A phenylalanine at the tip of a helix, just ahead of an aspartate in a loop, is the landmark of this site on the bacterial transcriptional regulator MraZ. Our binder is an antibody Fv.

Target: MFRGTFKHTIDGKGRLSIPSKYRELLETRYELPLYVTLQEDHLIVFPADEWRVFEAKFNEVSVFDNKLRMLQRHFYSMAHDVTVDKAGRILLPQTLREQSGLDKNVLICGMVNTFEIWDPERYEKSYDSFVKNSGESFAAAREYGI

Starting design: VH: QVQLQESGPGLVKPSETLSLTCTVSGGSVEEEFSRWGWIRQPPGKGLEWIGSIYDSESTYYNPSLKSRVTISVDTSKNQFSLKMNSMTAADTAVYYCARTPPASHLLLLLLLFGSFAYWGQGTLVTVSS VL: QSALTQPPSVSGAPGQRVAISCTGSSANIDASKDVHWYQQLPRTAPKLLIYGNNNRLSGVPDRFSGSQSGTSASLVITGLQPEDEADYFCQSRDSSGIAIVFGTGTKVTVL

Backbone model:
Amino acid sequence: MFRGTFKHTIDGKGRLSIPSKYRELLETRYELPLYVTLQEDHLIVFPADEWRVFEAKFNEVSVFDNKLRMLQRHFYSMAHDVTVDKAGRILLPQTLREQSGLDKNVLICGMVNTFEIWDPERYEKSYDSFVKNSGESFAAAREYGI
Amino acid sequence: QVQLQESGPGLVKPSETLSLTCTVSGGSVEEEFSRWGWIRQPPGKGLEWIGSIYDSESTYYNPSLKSRVTISVDTSKNQFSLKMNSMTAADTAVYYCARTPPASHLLLLLLLFGSFAYWGQGTLVTVSS
Amino acid sequence: QSALTQPPSVSGAPGQRVAISCTGSSANIDASKDVHWYQQLPRTAPKLLIYGNNNRLSGVPDRFSGSQSGTSASLVITGLQPEDEADYFCQSRDSSGIAIVFGTGTKVTVL
């Protein structure tokens, strides 16, 4: 399970080291390659097996919700498969870095079976916006432990 | 804290139309990715899904009930409603309104899809002459 | 509309393990159609307990666990407590993926 938050850097060529705890999980519990896509203002990274489960679920539910169908189209149009090199790094496509606002300094956040890559300032603003604009949905999510 | 409360008649005559309203407090029926449902439970029996409304627009119904059920939203009153035509004794049940759990991001929305976390207290509707 | 089949009742003494099965078909239970579990205490509305096959909501004791294999799902209660005496329902979707289907329900009795 991917857990915790890590401060990492993207080098001049767009490479990002994956946390050593995450590399161990990818070697023992998950399948490669990785799939990286854009969610609004950050990147989400899926192991290949988790990507397949996600696709199956998304296809099942997107027929019921026009907003989910539009989000599905965006997700797939922005998706890139990436490989983990022998040094434990991934190459983030420049288009994804630009659209997610990633520069040198990033946060890598575990989300159980996926992890996210954030610009630190966008992460802080997203949390502040969530707190300020949280209606019953986000308050109830904390109540449900999710 | 979201709270749901059913209201409507407790007694309905055979062949008449049941009309129930669910009043939402502590939240909005217009909340993005909100899903609202009606479920019933005959006394001493199991749960039966009647139908759901998604994002205040799209409605989906139990195929066995679809011909006589309508679910709608009144955003000005922060309510959603159930109408069920041609009631019979077999429709005697406790009727619940319910809402899906909220989710903060897409993967949780997919894992929680179709589930109901917030429930009203339920209202008994008896169909009798 | 397909029913999800559950045993009508199970029982155990305090501290024992009970398992509740939920049997469907590939149309109801597969990798894309998750199973949810509800606890219904006497004269109350159902409460969501487990979502997405095996995820406990916050405040649900870790003695409750869910699993899915093939066309069946299971809710297991270890270390059974008197307050666990309730009706339990599984839930998924039908073959169309549109209709929500509840299981037939299981009464858990604590001896």

That phenylalanine is F64, and the aspartate is D65. Binder residues are marked VH or VL, target residues carry no prefix, and numbering runs sequentially along each chain. Every structure and every change in binding comes from a prediction model, not from measurement. Each round is compared with the parent sequence, the best design up to that point.

## Round 1: VH L108N/F113V/A117N

All three positions lie in CDR-H3. The starting design has no reliable placement on MraZ, so we cannot say what they touch. Taken as a set, the changes appear to disfavor predicted binding. The variant cannot be placed either, leaving no structural explanation, and we discard it.

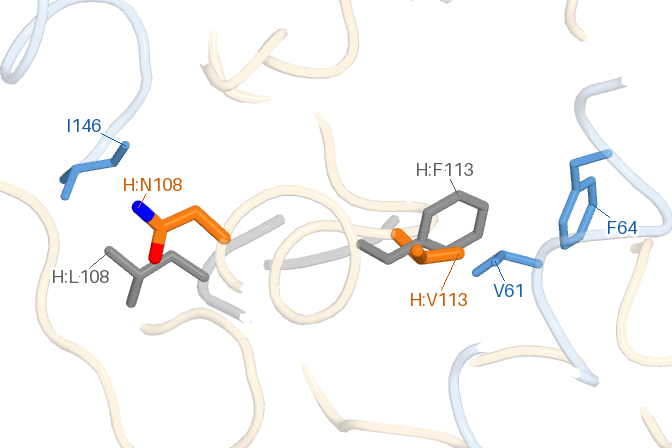
VH F113V and L108N near V61, F64 and I146, with old side chains gray, new ones orange and target residues blue. In every panel, a dashed line is a polar contact in that particular model; the text goes by what most predictions agree on, which may be fewer bonds.

## Round 2: VH L106I and VL L57P

These leucines, in CDR-H3 and CDR-L2, likewise have no assignable contacts. The pair helps predicted binding greatly and becomes the parent sequence.

A credible complex now appears. VH I106 nestles against F54, F58 and F75 while its backbone hydrogen-bonds to Q39, and VL P57 rests against Y144. Isoleucine and proline both restrict the backbone and may steady their loops, but we cannot divide the credit.

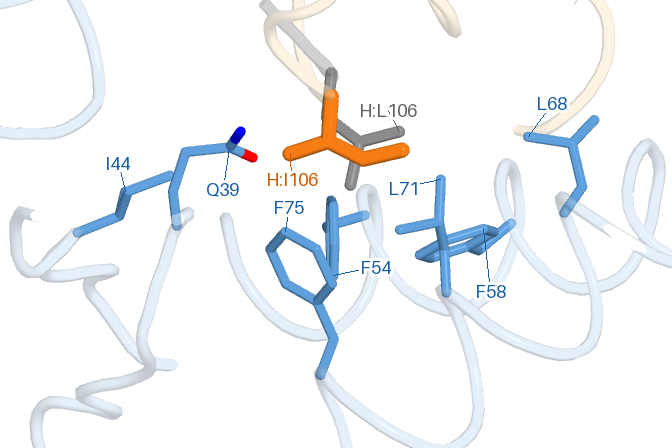
VH L106I with Q39, F54, F58 and F75.

## Round 3: VH L108E and VL A99S

VH L108 lies against I146, while VL A99, in CDR-L3, has no consistent partner. The variant is expected to bind more strongly than the parent sequence, and we keep it.

Neither new residue holds a contact. Elsewhere, VH E32 forms a salt bridge with K67, as VH E31 leaves S137 and VH R99 leaves E136. Any benefit is probably indirect.

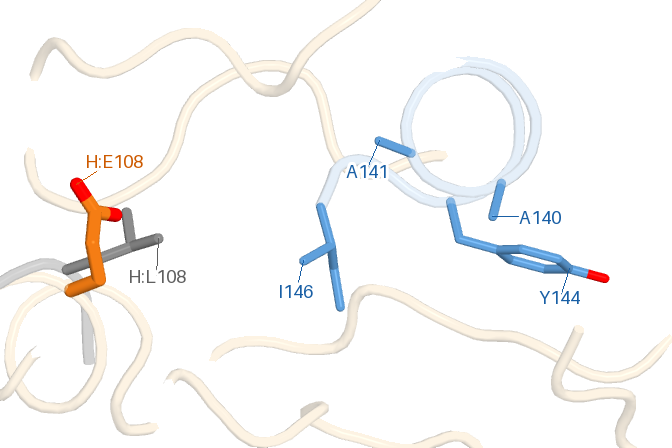
VH L108E with A140, Y144 and I146.

## Round 4: VH S104R/L110I and VL D34S

In CDR-H3, VH S104 bonds to Q39 through its backbone and VH L110 contacts F54 and F58. VL D34, in CDR-L1, pairs with K57. With these changes, the modelled hold on the target loosens, so we drop them.

VH R104 and I110 preserve the old contacts, the latter adding K57. VL S34, however, offers K57 only a hydrogen bond, and the VH E32 bridge to K67 disappears. Weaker charge pairing is a plausible cause.

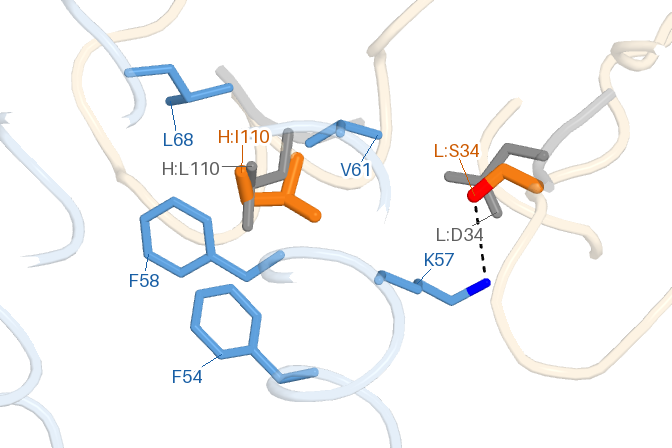
VH L110I and VL D34S with F54, K57 and F58.

## Round 5: VH D55N/H105S

VH D55, in CDR-H2, sits near the similarly charged D65. VH H105 lies against I44 and hydrogen-bonds to E116. Together, the changes appear to disfavor binding in the model and are set aside.

VH N55 replaces repulsion with a hydrogen bond to D65, but VH S105 merely grazes Q39. The binder shifts, and VH L107 leaves F46. Losing histidine's reach across the target's strands may outweigh the electrostatic relief.

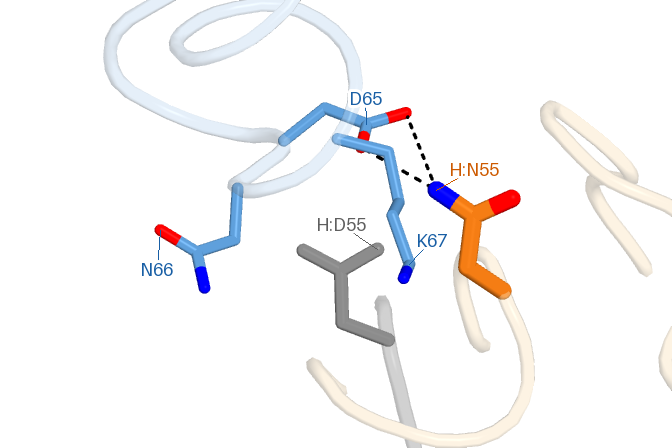
VH D55N with D65, N66 and K67.

## Round 6: VH Y60K/A117K and VL Y51R

VH Y60, in CDR-H2, lies against F64 and hydrogen-bonds to its backbone. VH A117 brushes Y144 and I146, and the framework residue VL Y51 brushes G145. These changes hurt predicted binding severely and are rejected.

The model can no longer place the antibody reliably. Long cationic side chains probably suit these nonpolar surroundings poorly, though no single change is isolated.

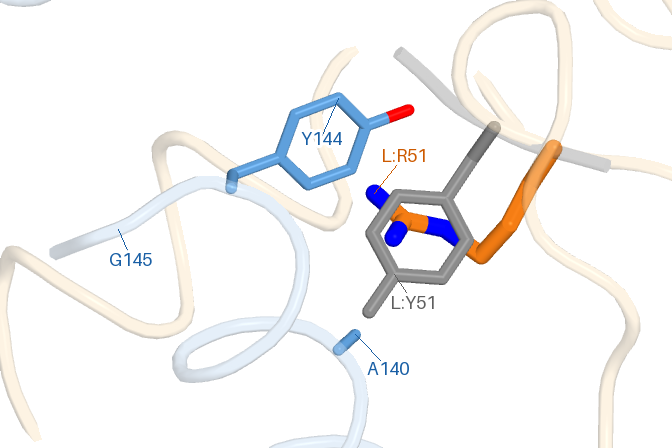
VL Y51R with A140, Y144 and G145.

## Round 7: VH L111D and VL S32G

VH L111, in CDR-H3, only skims K57, while VL S32, in CDR-L1, contacts A56 and E60. The variant should, by prediction, bind more strongly than the parent sequence, which it replaces.

VH D111 forms a salt bridge with K57, and VL G32 keeps just a light touch on E60. The binder moves, bringing VH L110 onto K57 and VH F113 onto F64. An acid beside a lysine is the likeliest gain, although glycine may permit the adjustment.

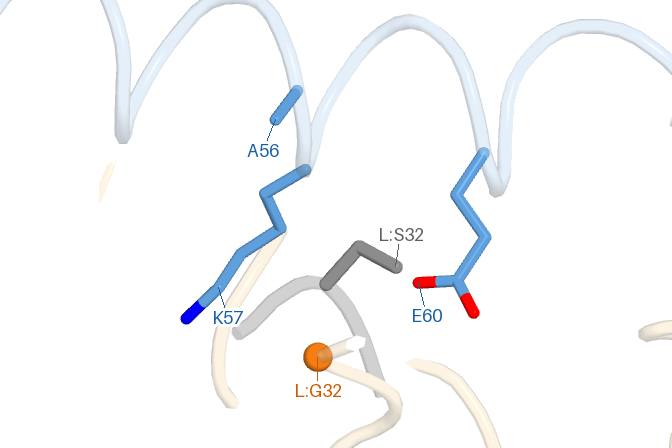
VL S32G with A56, K57 and E60.

## Round 8: VH R35L and VL A31V/G97T

VH R35, in CDR-H1, makes a salt bridge with D65. VL A31 has no regular partner, and VL G97 grazes F64. With these changes in place, the computed hold tightens, and we carry them forward.

VH L35 and VL T97 make no lasting contact, and VL V31 just reaches A56. The binder resettles with VH Y54 against D65 and L68. That packing may compensate for the costs: the D65 bridge goes, VL R93 loses its bridge to E60, and acidic VH E57 approaches D65.

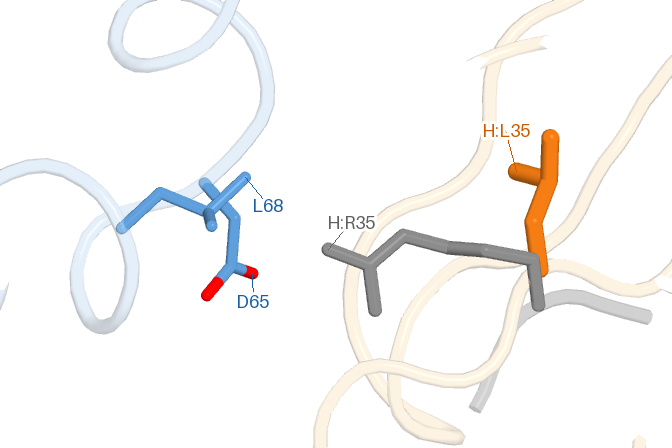
VH R35L with D65 and L68.

## Round 9: VH F33I/S58N

VH F33, in CDR-H1, covers K67, L68 and L71, and VH S58, in CDR-H2, hydrogen-bonds to D65. Taken together, the changes appear neutral for predicted binding, so the parent sequence stays.

VH I33 misses L71 and VH N58 lets go of D65. Meanwhile, VH Y54 trades L68 for F64, and VL S95 bonds to E60. Gains and losses seem to cancel.

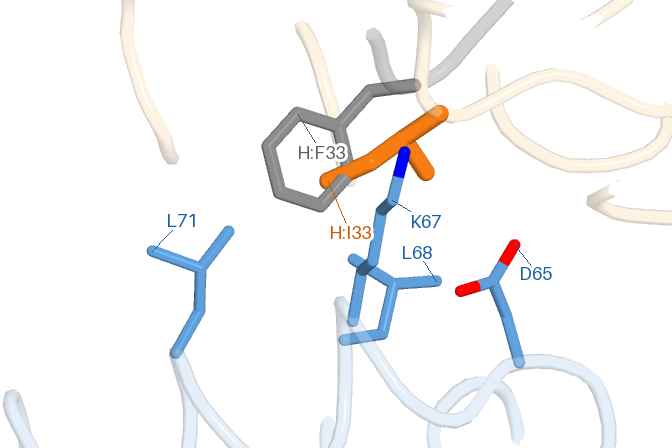
VH F33I with K67, L68 and L71.

## Round 10: VH L112Y and VL S95A

VH L112 has no stable target contact, and VL S95, in CDR-L3, lightly touches E60. The pair hurts predicted binding and is not kept.

VH Y112 finds no partner either, while VL A95 skims E60 and V63. VL K33 loses its salt bridge to E60, which may account for the decline.

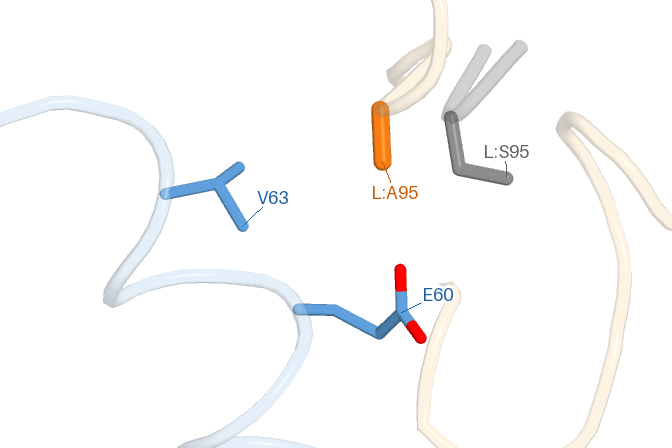
VL S95A with E60 and V63.

## Round 11: VH S58N and VL G52I

VH S58 bonds to D65, and VL G52, in CDR-L2, brushes K57. The variant is expected to bind far more weakly than the parent sequence, and we discard it.

VH N58 retains the D65 bond this time, and VL I52 still only brushes K57. But VL D34 no longer packs against K57, VH S104 loses its Q39 bond, and VH E31 nears the similarly charged E136. Because VH S58N was tolerated in round 9, suspicion falls on the bulk replacing glycine.

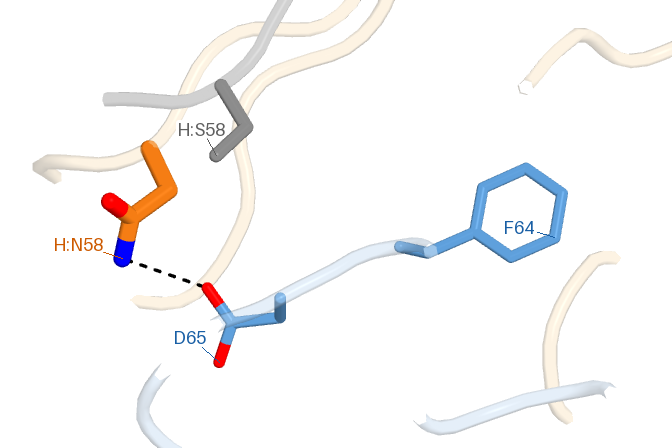
VH S58N with F64 and D65.

## Round 12: VH I106L and VL R93Y

VH I106 contacts F54, F58, L71 and F75 and bonds to Q39. VL R93, in CDR-L3, lies against F64. Given these changes, the predicted hold loosens, so we retain the parent sequence.

VH L106 keeps the hydrophobic contacts but loses the backbone bond, and VL Y93 reaches both V61 and F64. The binder shifts, pulling VH Y54 off D65 and L68. Isoleucine may position the backbone better, though the tyrosine could also be responsible.

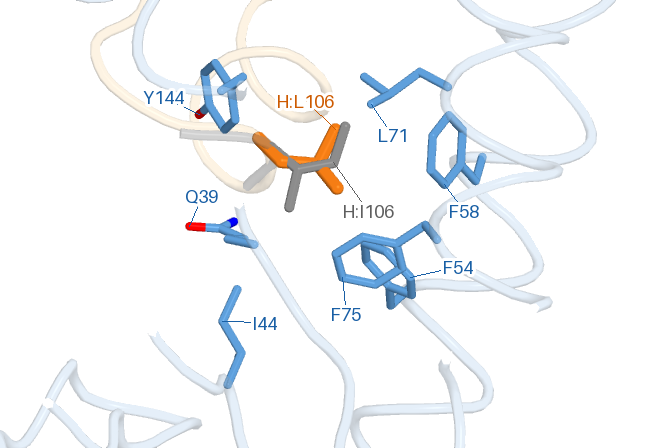
VH I106L with Q39, F54, F58, L71 and F75.

## Round 13: VH A103V/I106V and VL R93Q

VH A103 has no consistent contact, VH I106 occupies its hydrophobic pocket, and VL R93 meets F64. As a group, the changes appear to disfavor modelled binding and are dropped.

VH V103 remains unengaged, and VL Q93 still meets F64. VH V106 keeps the Q39 bond but falls short of L71. Isoleucine may uniquely combine the needed branching and length, but both tests also remove VL R93.

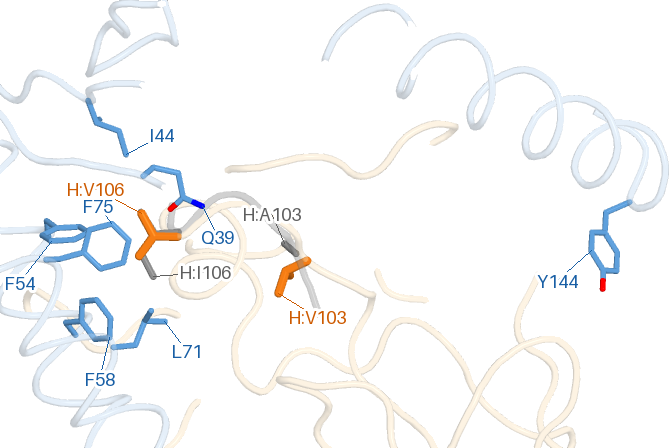
VH I106V and A103V with Q39, F54, F58, L71 and F75.

## Round 14: VL Y51A/S95R

VL Y51 now lacks a steady target contact, and VL S95 grazes E60. The changes hurt predicted binding and go no further.

VL R95 gains a salt bridge with E60 and a hydrogen bond to the N59 backbone, while VL A51 stays unengaged. Yet the binder moves, and VL D34 loses its packing against K57. Perhaps the framework tyrosine supports nearby loops, or the arginine pulls the binder askew.

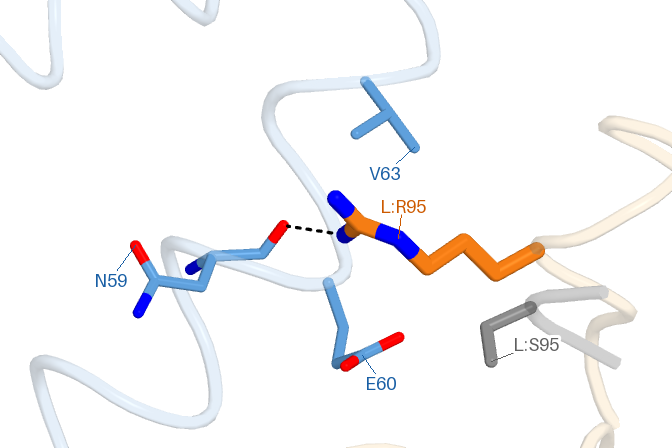
VL S95R with N59, E60 and V63.

## Round 15: VH S104G and VL G52V

VH S104 makes its backbone bond to Q39, and VL G52 skims K57. The variant is predicted to bind much more weakly than the parent sequence and is rejected.

VH G104 hardly reaches Q39, and VL V52 only skims K57. As in round 11, the Q39 bond and VL D34's packing on K57 both vanish. The repetition suggests little room at VL 52, although a more flexible CDR-H3 could contribute.

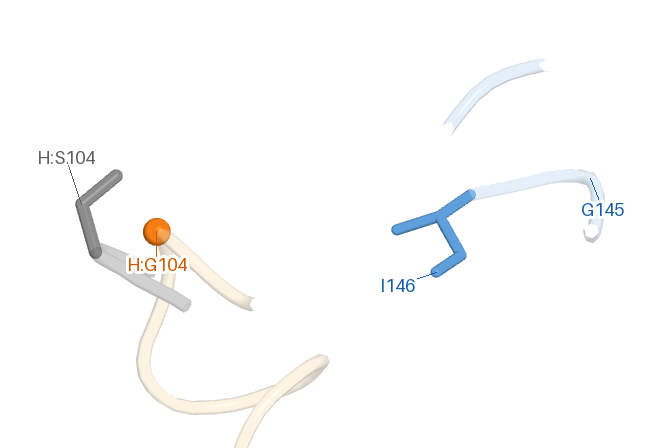
VH S104G with G145 and I146.

## Round 16: VH Y60W/L107V

VH Y60 contacts F64 and bonds to its backbone, while VH L107 touches F46 and F54. With these changes, the computed hold stays about the same, so the parent sequence stands.

VH W60 reproduces both of tyrosine's interactions, as an aromatic hydrogen-bond donor can. VH V107 keeps F46 and gives up F54, apparently at little cost.

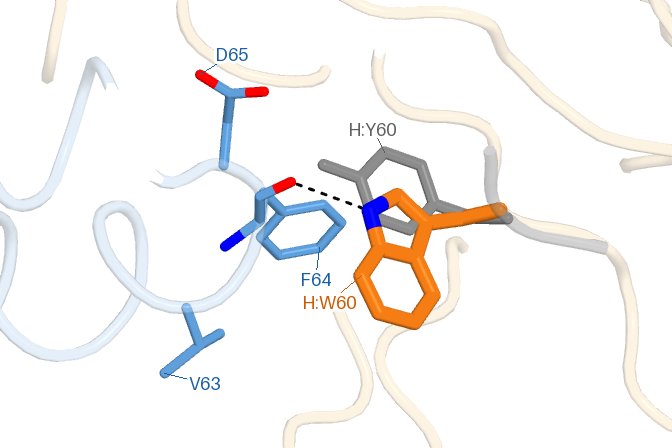
VH Y60W with V63, F64 and D65.

## What MraZ asks of a binder

The best design comes from round 8 and carries VH R35L/L106I/L108E/L111D and VL A31V/S32G/L57P/G97T/A99S. Its interface is confidently modelled, and its predicted binding far exceeds that of the start.

Best design: VH: QVQLQESGPGLVKPSETLSLTCTVSGGSVEEEFSLWGWIRQPPGKGLEWIGSIYDSESTYYNPSLKSRVTISVDTSKNQFSLKMNSMTAADTAVYYCARTPPASHILELLDLFGSFAYWGQGTLVTVSS VL: QSALTQPPSVSGAPGQRVAISCTGSSANIDVGKDVHWYQQLPRTAPKLLIYGNNNRPSGVPDRFSGSQSGTSASLVITGLQPEDEADYFCQSRDSSTISIVFGTGTKVTVL

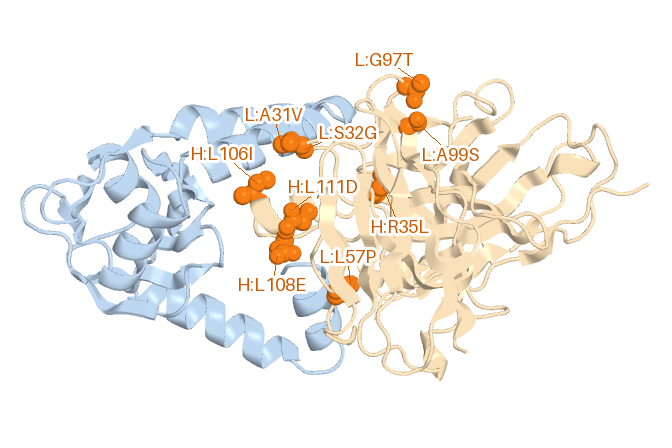
The whole final complex, with MraZ pale blue, the binder pale orange and side chains that differ from the start as orange spheres.

The predictions favor a hydrophobic CDR-H3 laid against the target's helices: isoleucine at VH 106 among F54, F58, L71 and F75, aliphatic support at VH 107 and 110, and VH F113 against V61, F64 and L68. Backbone bonds from VH 104 and 106 to Q39, and VH H105's bond to E116, secure the strand side. F64 is well served by tyrosine or tryptophan at VH 60.

Around this core, they favor complementary charges: VH D111 and VL D34 for K57, VH E32 and D55 for K67, and VL K33 for E60. A salt bridge to D65 appears dispensable.

They argue against bulk at VL 52, shrinking VH H105, neutralizing VL D34, and adding cations together at VH 60, VH 117 and VL 51. Because every round combined changes, each single-position preference remains an inference.